# Nanobody mutations against a thioredoxin-dependent peroxiredoxin

Target, a thioredoxin-dependent peroxiredoxin from Pseudomonadota: MKKISIGDPVPNFTFNCTDPNLHSFADLLGSNIVLYFYPKDNTPGCTLEGRDFKILHPSFLECNTRVLGVSRDNLLCHEKFSTKLGLPFALITDPDEKLCQYFNVVIENNIILRFLMGIERTTFFIDDQGIIRHIWKKIRAKGHAQQVLDTVKKILQK

Starting nanobody, numbered sequentially along the chain: EVQLLESGGGLVQPGGSLRLSCAASGRPLSDFVTAWFRQAPGKERELVSEILIDGETFYADSVKGRFTISRDNSKNTLYLQMNSLKPEDTAVYYCNAKRTIRGRVSEYWGQGTLVTVSS

Backbone model:
């Protein structure tokens, strides 16, 4: 399996998410995308990360940038998590790991570790033509959303 | 459909206390993520504190230990108890209510109440 990298186009994956009007990456063309992968709804780190992206969401919109979260949780779990936090952006369900495998965020070193640990916290910046422009791997939730916003602003100033 | 009205602002000396109130009409505040924001002169509006739908609370680092957010559902009112006030707490304080359902965001703001911390 080829590892996705900066400069690669993102295929038009179809997906289910908390926004009933979004069904595929083609629905997002013309906007930049911050796509962040996280292990599990309702954990402290994922709550902090989602809340931080919420707080900064107006600043992302000013940069023509949409935010989307991805985890393996089902749609009902995502809807409850989104409502609890008041998220202004969609959460994509990925129960079969279709997106997680393509974006190479599944921990693969040990089957037992993969089962226990699951998804490595990773974020992608995808430009308005669907091209990956930046990748943050193995990140900590604290301070991450602001780091992403700062980098996105720098990339878009060019 | 939701109206928010702040009160309780005023002039206070450093080290003093104020209690802000935000009375809501139209819908129960318990349906919303509710929050206080503030905007100091020449600065961007910043989140001070919020209560999530499940009652969990969060505070900005600059106010932790000094400010307490609470909600009284019987009065449909959000409160901010502000203790140990500092000159840097001087700002217009805004009440906010937000609800997200299936990708649709409803957000409401109050008009703000001025807090001035000065000797």
């Amino acid at each position: 399996m080829k590892k996705i990298s900066i400069g690669d186009p993102v295929p038009n994956f179809t997906f289910n998410c908390t926004d009933p009007n979004l069904h595929s990456f083609a629905d997002l063309l013309g906007s930049n995308i911050v796509l962040y992968f996280y292990p599990k709804d309702n954990t402290p780190g994922c709550t902090l990360e989602g809340r931080d992206f919420k707080i900064l969401h107006p600043s992302f919109l000013e940069c023509n940038t949409r935010v989307l979260g991805v985890s393996r949780d089902n749609l009902l779990c995502h809807e409850k998590f989104s409502t609890k936090l008041g998220l202004p952006f969609a959460l994509i369900t990925d129960p079969d790991e279709k997106l997680c495998q393509y974006f190479n965020v599944v921990i693969e070193n040990n089957i037992i570790l993969r089962f226990l640990m699951g998804i490595e916290r990773t974020t992608f910046f995808i430009d308005d033509q669907g091209i990956i422009r930046h990748i943050w791997k193995k990140i900590r939730a604290k301070g991450h959303a602001q780091q992403v916003l700062d980098t996105v602003k720098k990339i878009l100033q060019k | 459909e939701v109206q928010l009205l702040e009160s309780g602002g005023g002039l206070v000396q450093p080290g003093g206390s104020l209690r802000l109130s935000c009375a809501a009409s139209g819908r129960p505040l318990s349906d919303f993520v509710t929050a206080w924001f503030r905007q100091a002169p020449g600065k961007e509006r910043e989140l001070v504190s919020e209560i999530l739908i499940d009652g969990e609370t969060f505070y900005a680092d600059s106010v932790k230990g000094r400010f307490t957010i609470s909600r009284d559902n019987s009065k449909n009112t959000l409160y901010l108890q502000m203790n140990s006030l500092k000159p840097e707490d001087t700002a217009v304080y805004y009440c906010n209510a937000k609800r997200t359902i299936r990708g649709r965001v409803s957000e409401y703001w109050g008009q703000g109440t001025l807090v001035t911390v000065s000797s």

All structures and effects on binding are a prediction model's presumably reasonable estimates, not measurements.

## CDR2 and CDR1 at the target's helices

The first candidate, F58→Y in the binder's CDR2, ranks far lower than the starting design. F58 rests against target R51, whereas the tyrosine version has no reliable placement on the target. The added hydroxyl may be hard to accommodate, though the contacts do not show why.

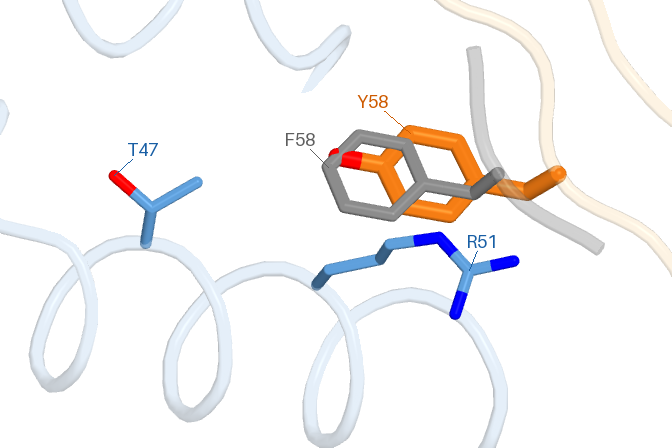
F58→Y beside target T47 and R51, with the old side chain gray, the new one orange and target residues blue. Each close-up shows one of several predicted models, with close polar atoms joined by dashes; the discussion ignores those that don't recur across predictions.

L52→E, also in CDR2, is predicted to destabilize the complex severely. The binder's leucine lies against target L85, and with glutamate the model settles on no clear arrangement. A charged group is probably a poor partner for this hydrophobic spot.

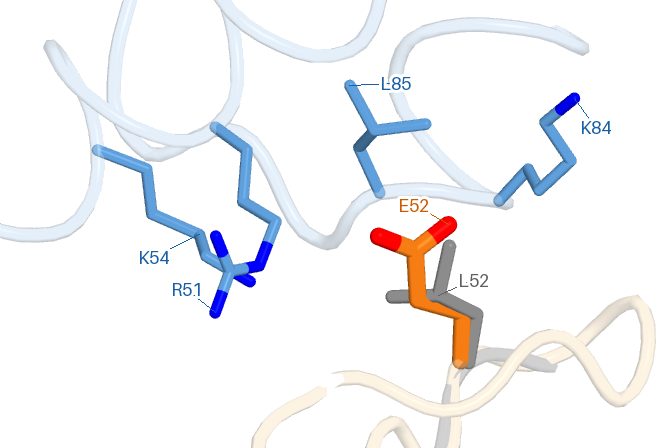
L52→E, overlaid on the earlier pose, with target R51, K54, K84 and L85.

In CDR1, V33→Q ranks far lower. The valine only grazes target K54 and T83 through G86, yet replacing it leaves the docking uncertain. A longer, polar side chain may fit badly in the space between the two proteins.

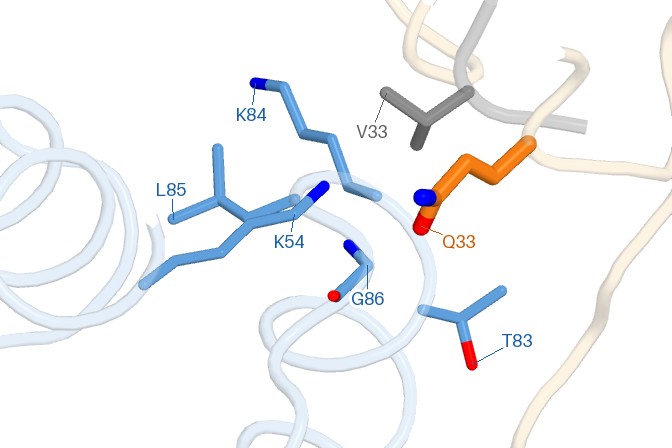
V33→Q with target K54, T83, K84, L85 and G86.

The CDR2 mutation I53→Q brings a steep fall in rank. Isoleucine sits against target T83, while the glutamine candidate yields no dependable complex. The compact, branched shape of isoleucine may be what this contact needs.

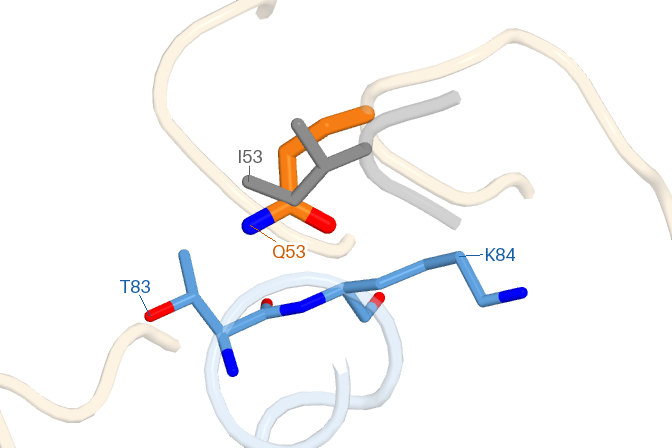
I53→Q, overlaid on the earlier pose, with target T83 and K84.

F58→G ranks far lower too, so the starting design remains the running best. Glycine removes the ring that meets target R51, and the binder's position becomes unresolved. The loss of that broad contact surface is a plausible cause.

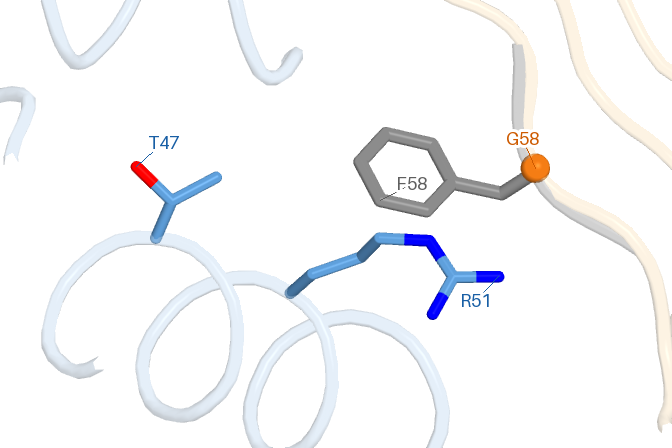
F58→G, overlaid on the earlier pose, with target T47 and R51.

## CDR3 at the target's loops

G103→V in CDR3 ranks higher and becomes the running best. The glycine forms a backbone-to-backbone hydrogen bond with target T18. Valine gives up that bond and instead nestles against target D19, F89 and A90. The added side-chain packing, much of it against nonpolar residues, appears to outweigh the lost bond.

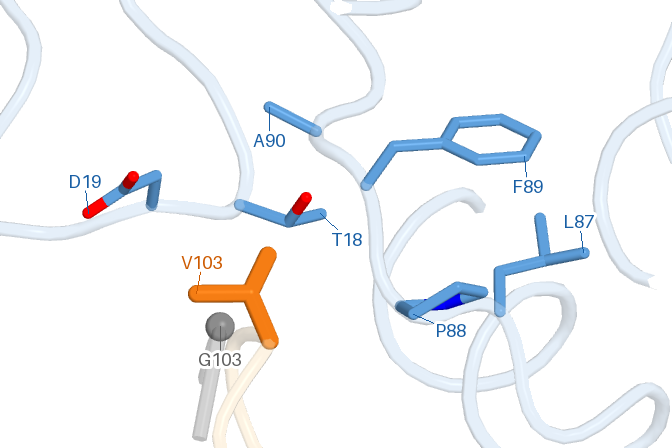
G103→V with target T18, D19, L87, P88, F89 and A90.

Next along the loop, V105→N is predicted to destabilize the complex greatly. The binder's valine leans on target P88, and the asparagine candidate cannot be placed with confidence. Proline's hydrocarbon ring likely suits a nonpolar neighbor better than an amide that needs hydrogen-bonding partners.

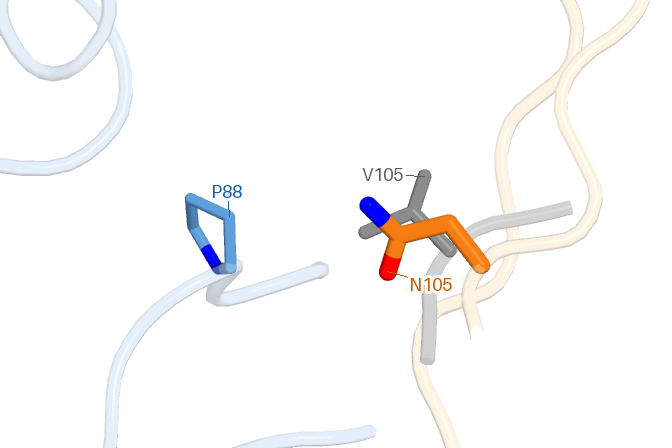
V105→N, overlaid on the earlier pose, with target P88.

## Around target E79 and T83 to G86

With V33→T, the design ranks far below the running best. Threonine nearly matches valine in shape, but the light contacts with target K54 and T83 through G86 give way to an ill-defined complex. Taken with the glutamine result, this suggests that polarity is unwelcome at binder position 33 even when the size is preserved.

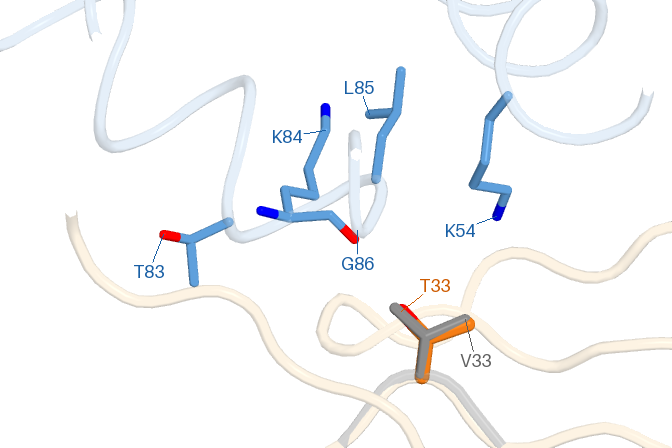
V33→T, overlaid on the earlier pose, with target K54, T83, K84, L85 and G86.

I53→L ranks far lower. In the running best, I53 touches target T83 and K84, and leucine keeps both contacts. The changes lie elsewhere: binder T100 loses its hydrogen bonds to target T83 and the L87 backbone, and binder E50 no longer packs against target R51, although binder V103 gains contact with target P88. Moving the side-chain branch seems to shift the wider interface, so hydrophobicity alone is evidently not enough here.

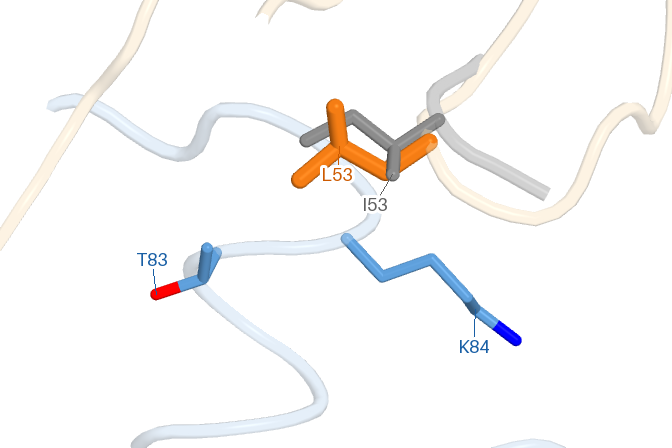
I53→L with target T83 and K84.

For R102→T in CDR3, the prediction is a strongly destabilized complex. The arginine forms a salt bridge with target E79, and without it no convincing binding mode emerges. Threonine is short and neutral, so it presumably cannot replace that charge pairing.

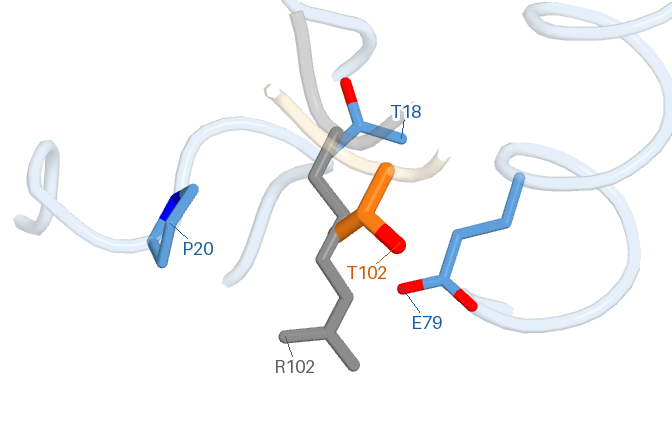
R102→T, overlaid on the earlier pose, with target T18, P20 and E79.

K98→R, also in CDR3, ranks higher and joins V103 in the running best. Lysine only brushes target G86, whereas arginine lies against it and hydrogen bonds to its backbone. Binder V33 also gains a firmer contact with target L85. The charge is unchanged, so the benefit probably comes from the guanidinium group's reach and hydrogen-bonding geometry.

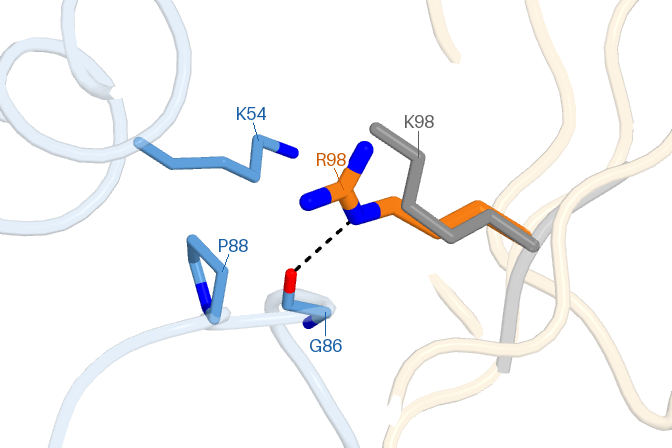
K98→R with target K54, G86 and P88.

## CDR2 at target L85 and R51

L52→I is predicted to stabilize the complex and is carried forward with V103 and R98. Leucine contacts target L85, and isoleucine keeps that contact while adding target K84. Unlike glutamate, it preserves the hydrophobic surface, and branching closer to the backbone may give a snugger fit. The reverse swap ranks far lower at neighboring position 53, so the two isomers are not interchangeable here.

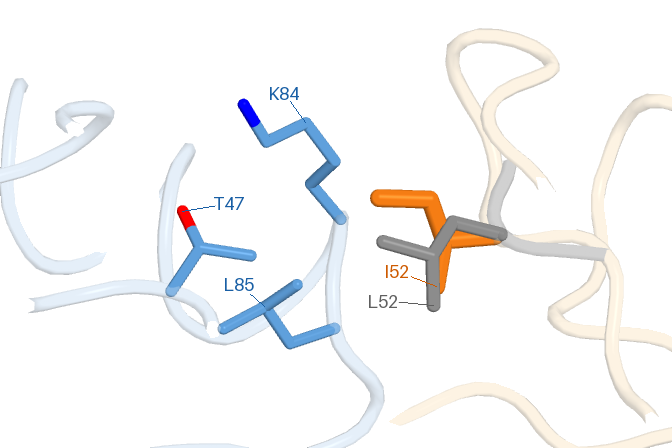
L52→I with target T47, K84 and L85.

The F58→A candidate ranks far lower. F58 now spans target T47 and R51, while alanine retains only the R51 contact. A methyl group apparently covers too little of this helical surface.

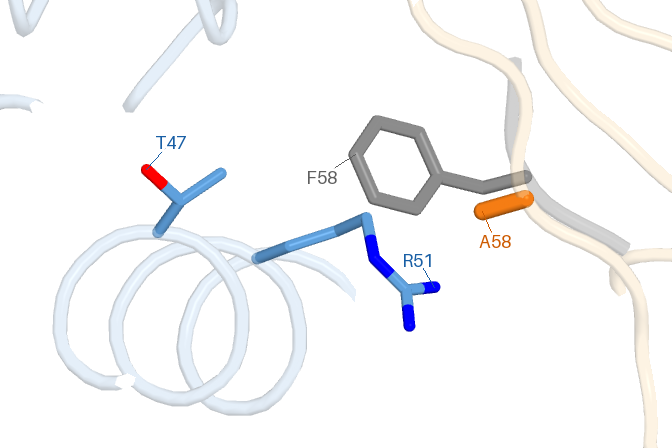
F58→A with target T47 and R51.

E50→T in CDR2 drops the design far down the ranking. The glutamate lies against target R51 and forms salt bridges with R51 and K54, whereas the threonine candidate has no trustworthy docked structure. A short, uncharged residue likely leaves this basic patch without a counter-charge.

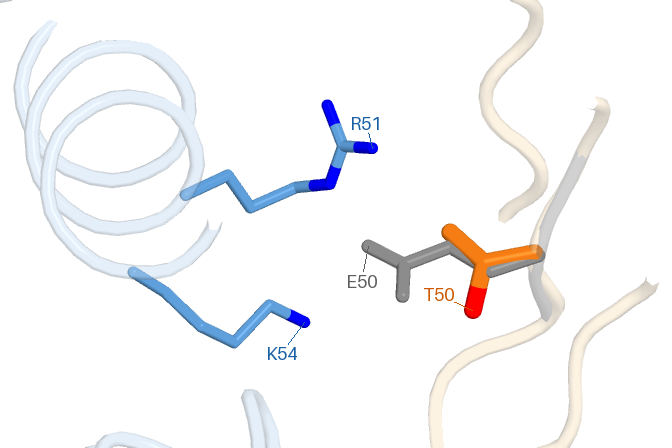
E50→T, overlaid on the earlier pose, with target R51 and K54.

F58→R is predicted to destabilize the complex sharply, leaving the running best unchanged. The ring's contacts with target T47 and R51 are replaced by an uncertain arrangement, and repulsion from R51 may contribute. Since tyrosine, glycine and alanine also rank far lower, the site seems to prefer a large, wholly nonpolar side chain.

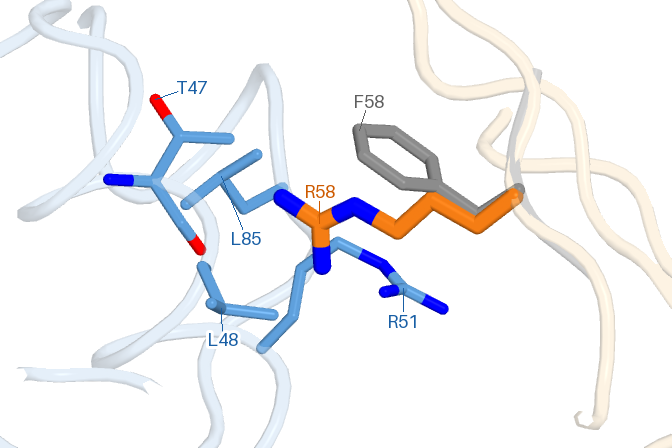
F58→R, overlaid on the earlier pose, with target T47, L48, R51 and L85.

## The whole interface

The best design overall combines L52→I, K98→R and G103→V. It ranks far higher than the start, and its interface is predicted with confidence.

Final nanobody: EVQLLESGGGLVQPGGSLRLSCAASGRPLSDFVTAWFRQAPGKERELVSEIIIDGETFYADSVKGRFTISRDNSKNTLYLQMNSLKPEDTAVYYCNARRTIRVRVSEYWGQGTLVTVSS

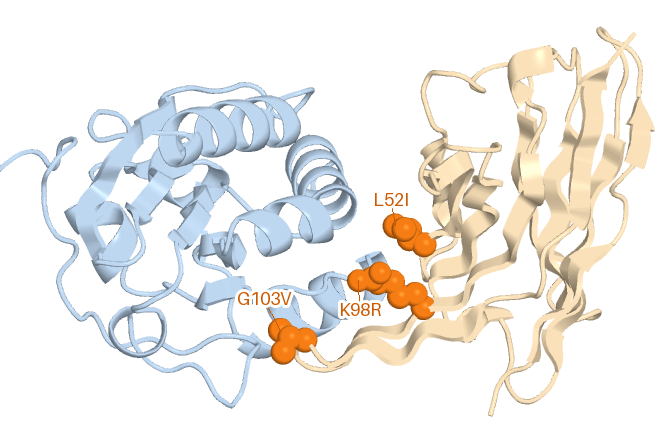
The final complex, with the target pale blue, the binder pale orange and side chains that differ from the start as orange spheres.

Along the target's helices, the predictions favor closely fitted nonpolar side chains on the binder: V33 against L85, I52 against K84 and L85, I53 against T83 and K84, and F58 across T47 and R51. At the target's loops they favor small hydrophobic residues, with binder V103 against D19, F89 and A90, and binder V105 against P88.

They also favor complementary charges and backbone hydrogen bonds. Binder E50 pairs with target R51 and K54, binder R102 pairs with target E79, and binder R98 reaches the backbone of target G86. Other modelled contacts are not tested by mutation: binder D54 forms a salt bridge with target K84, framework L47 meets target I55, and binder T100 hydrogen bonds to target T83, G86 and L87.

The predictions disfavor polar or charged replacements at binder positions 33, 52, 53, 58 and 105, shrinking F58, and removing the charge at 50 or 102. Even conservative changes call for caution, since an added hydroxyl at 58 or a moved branch at 53 is enough to lower the rank greatly.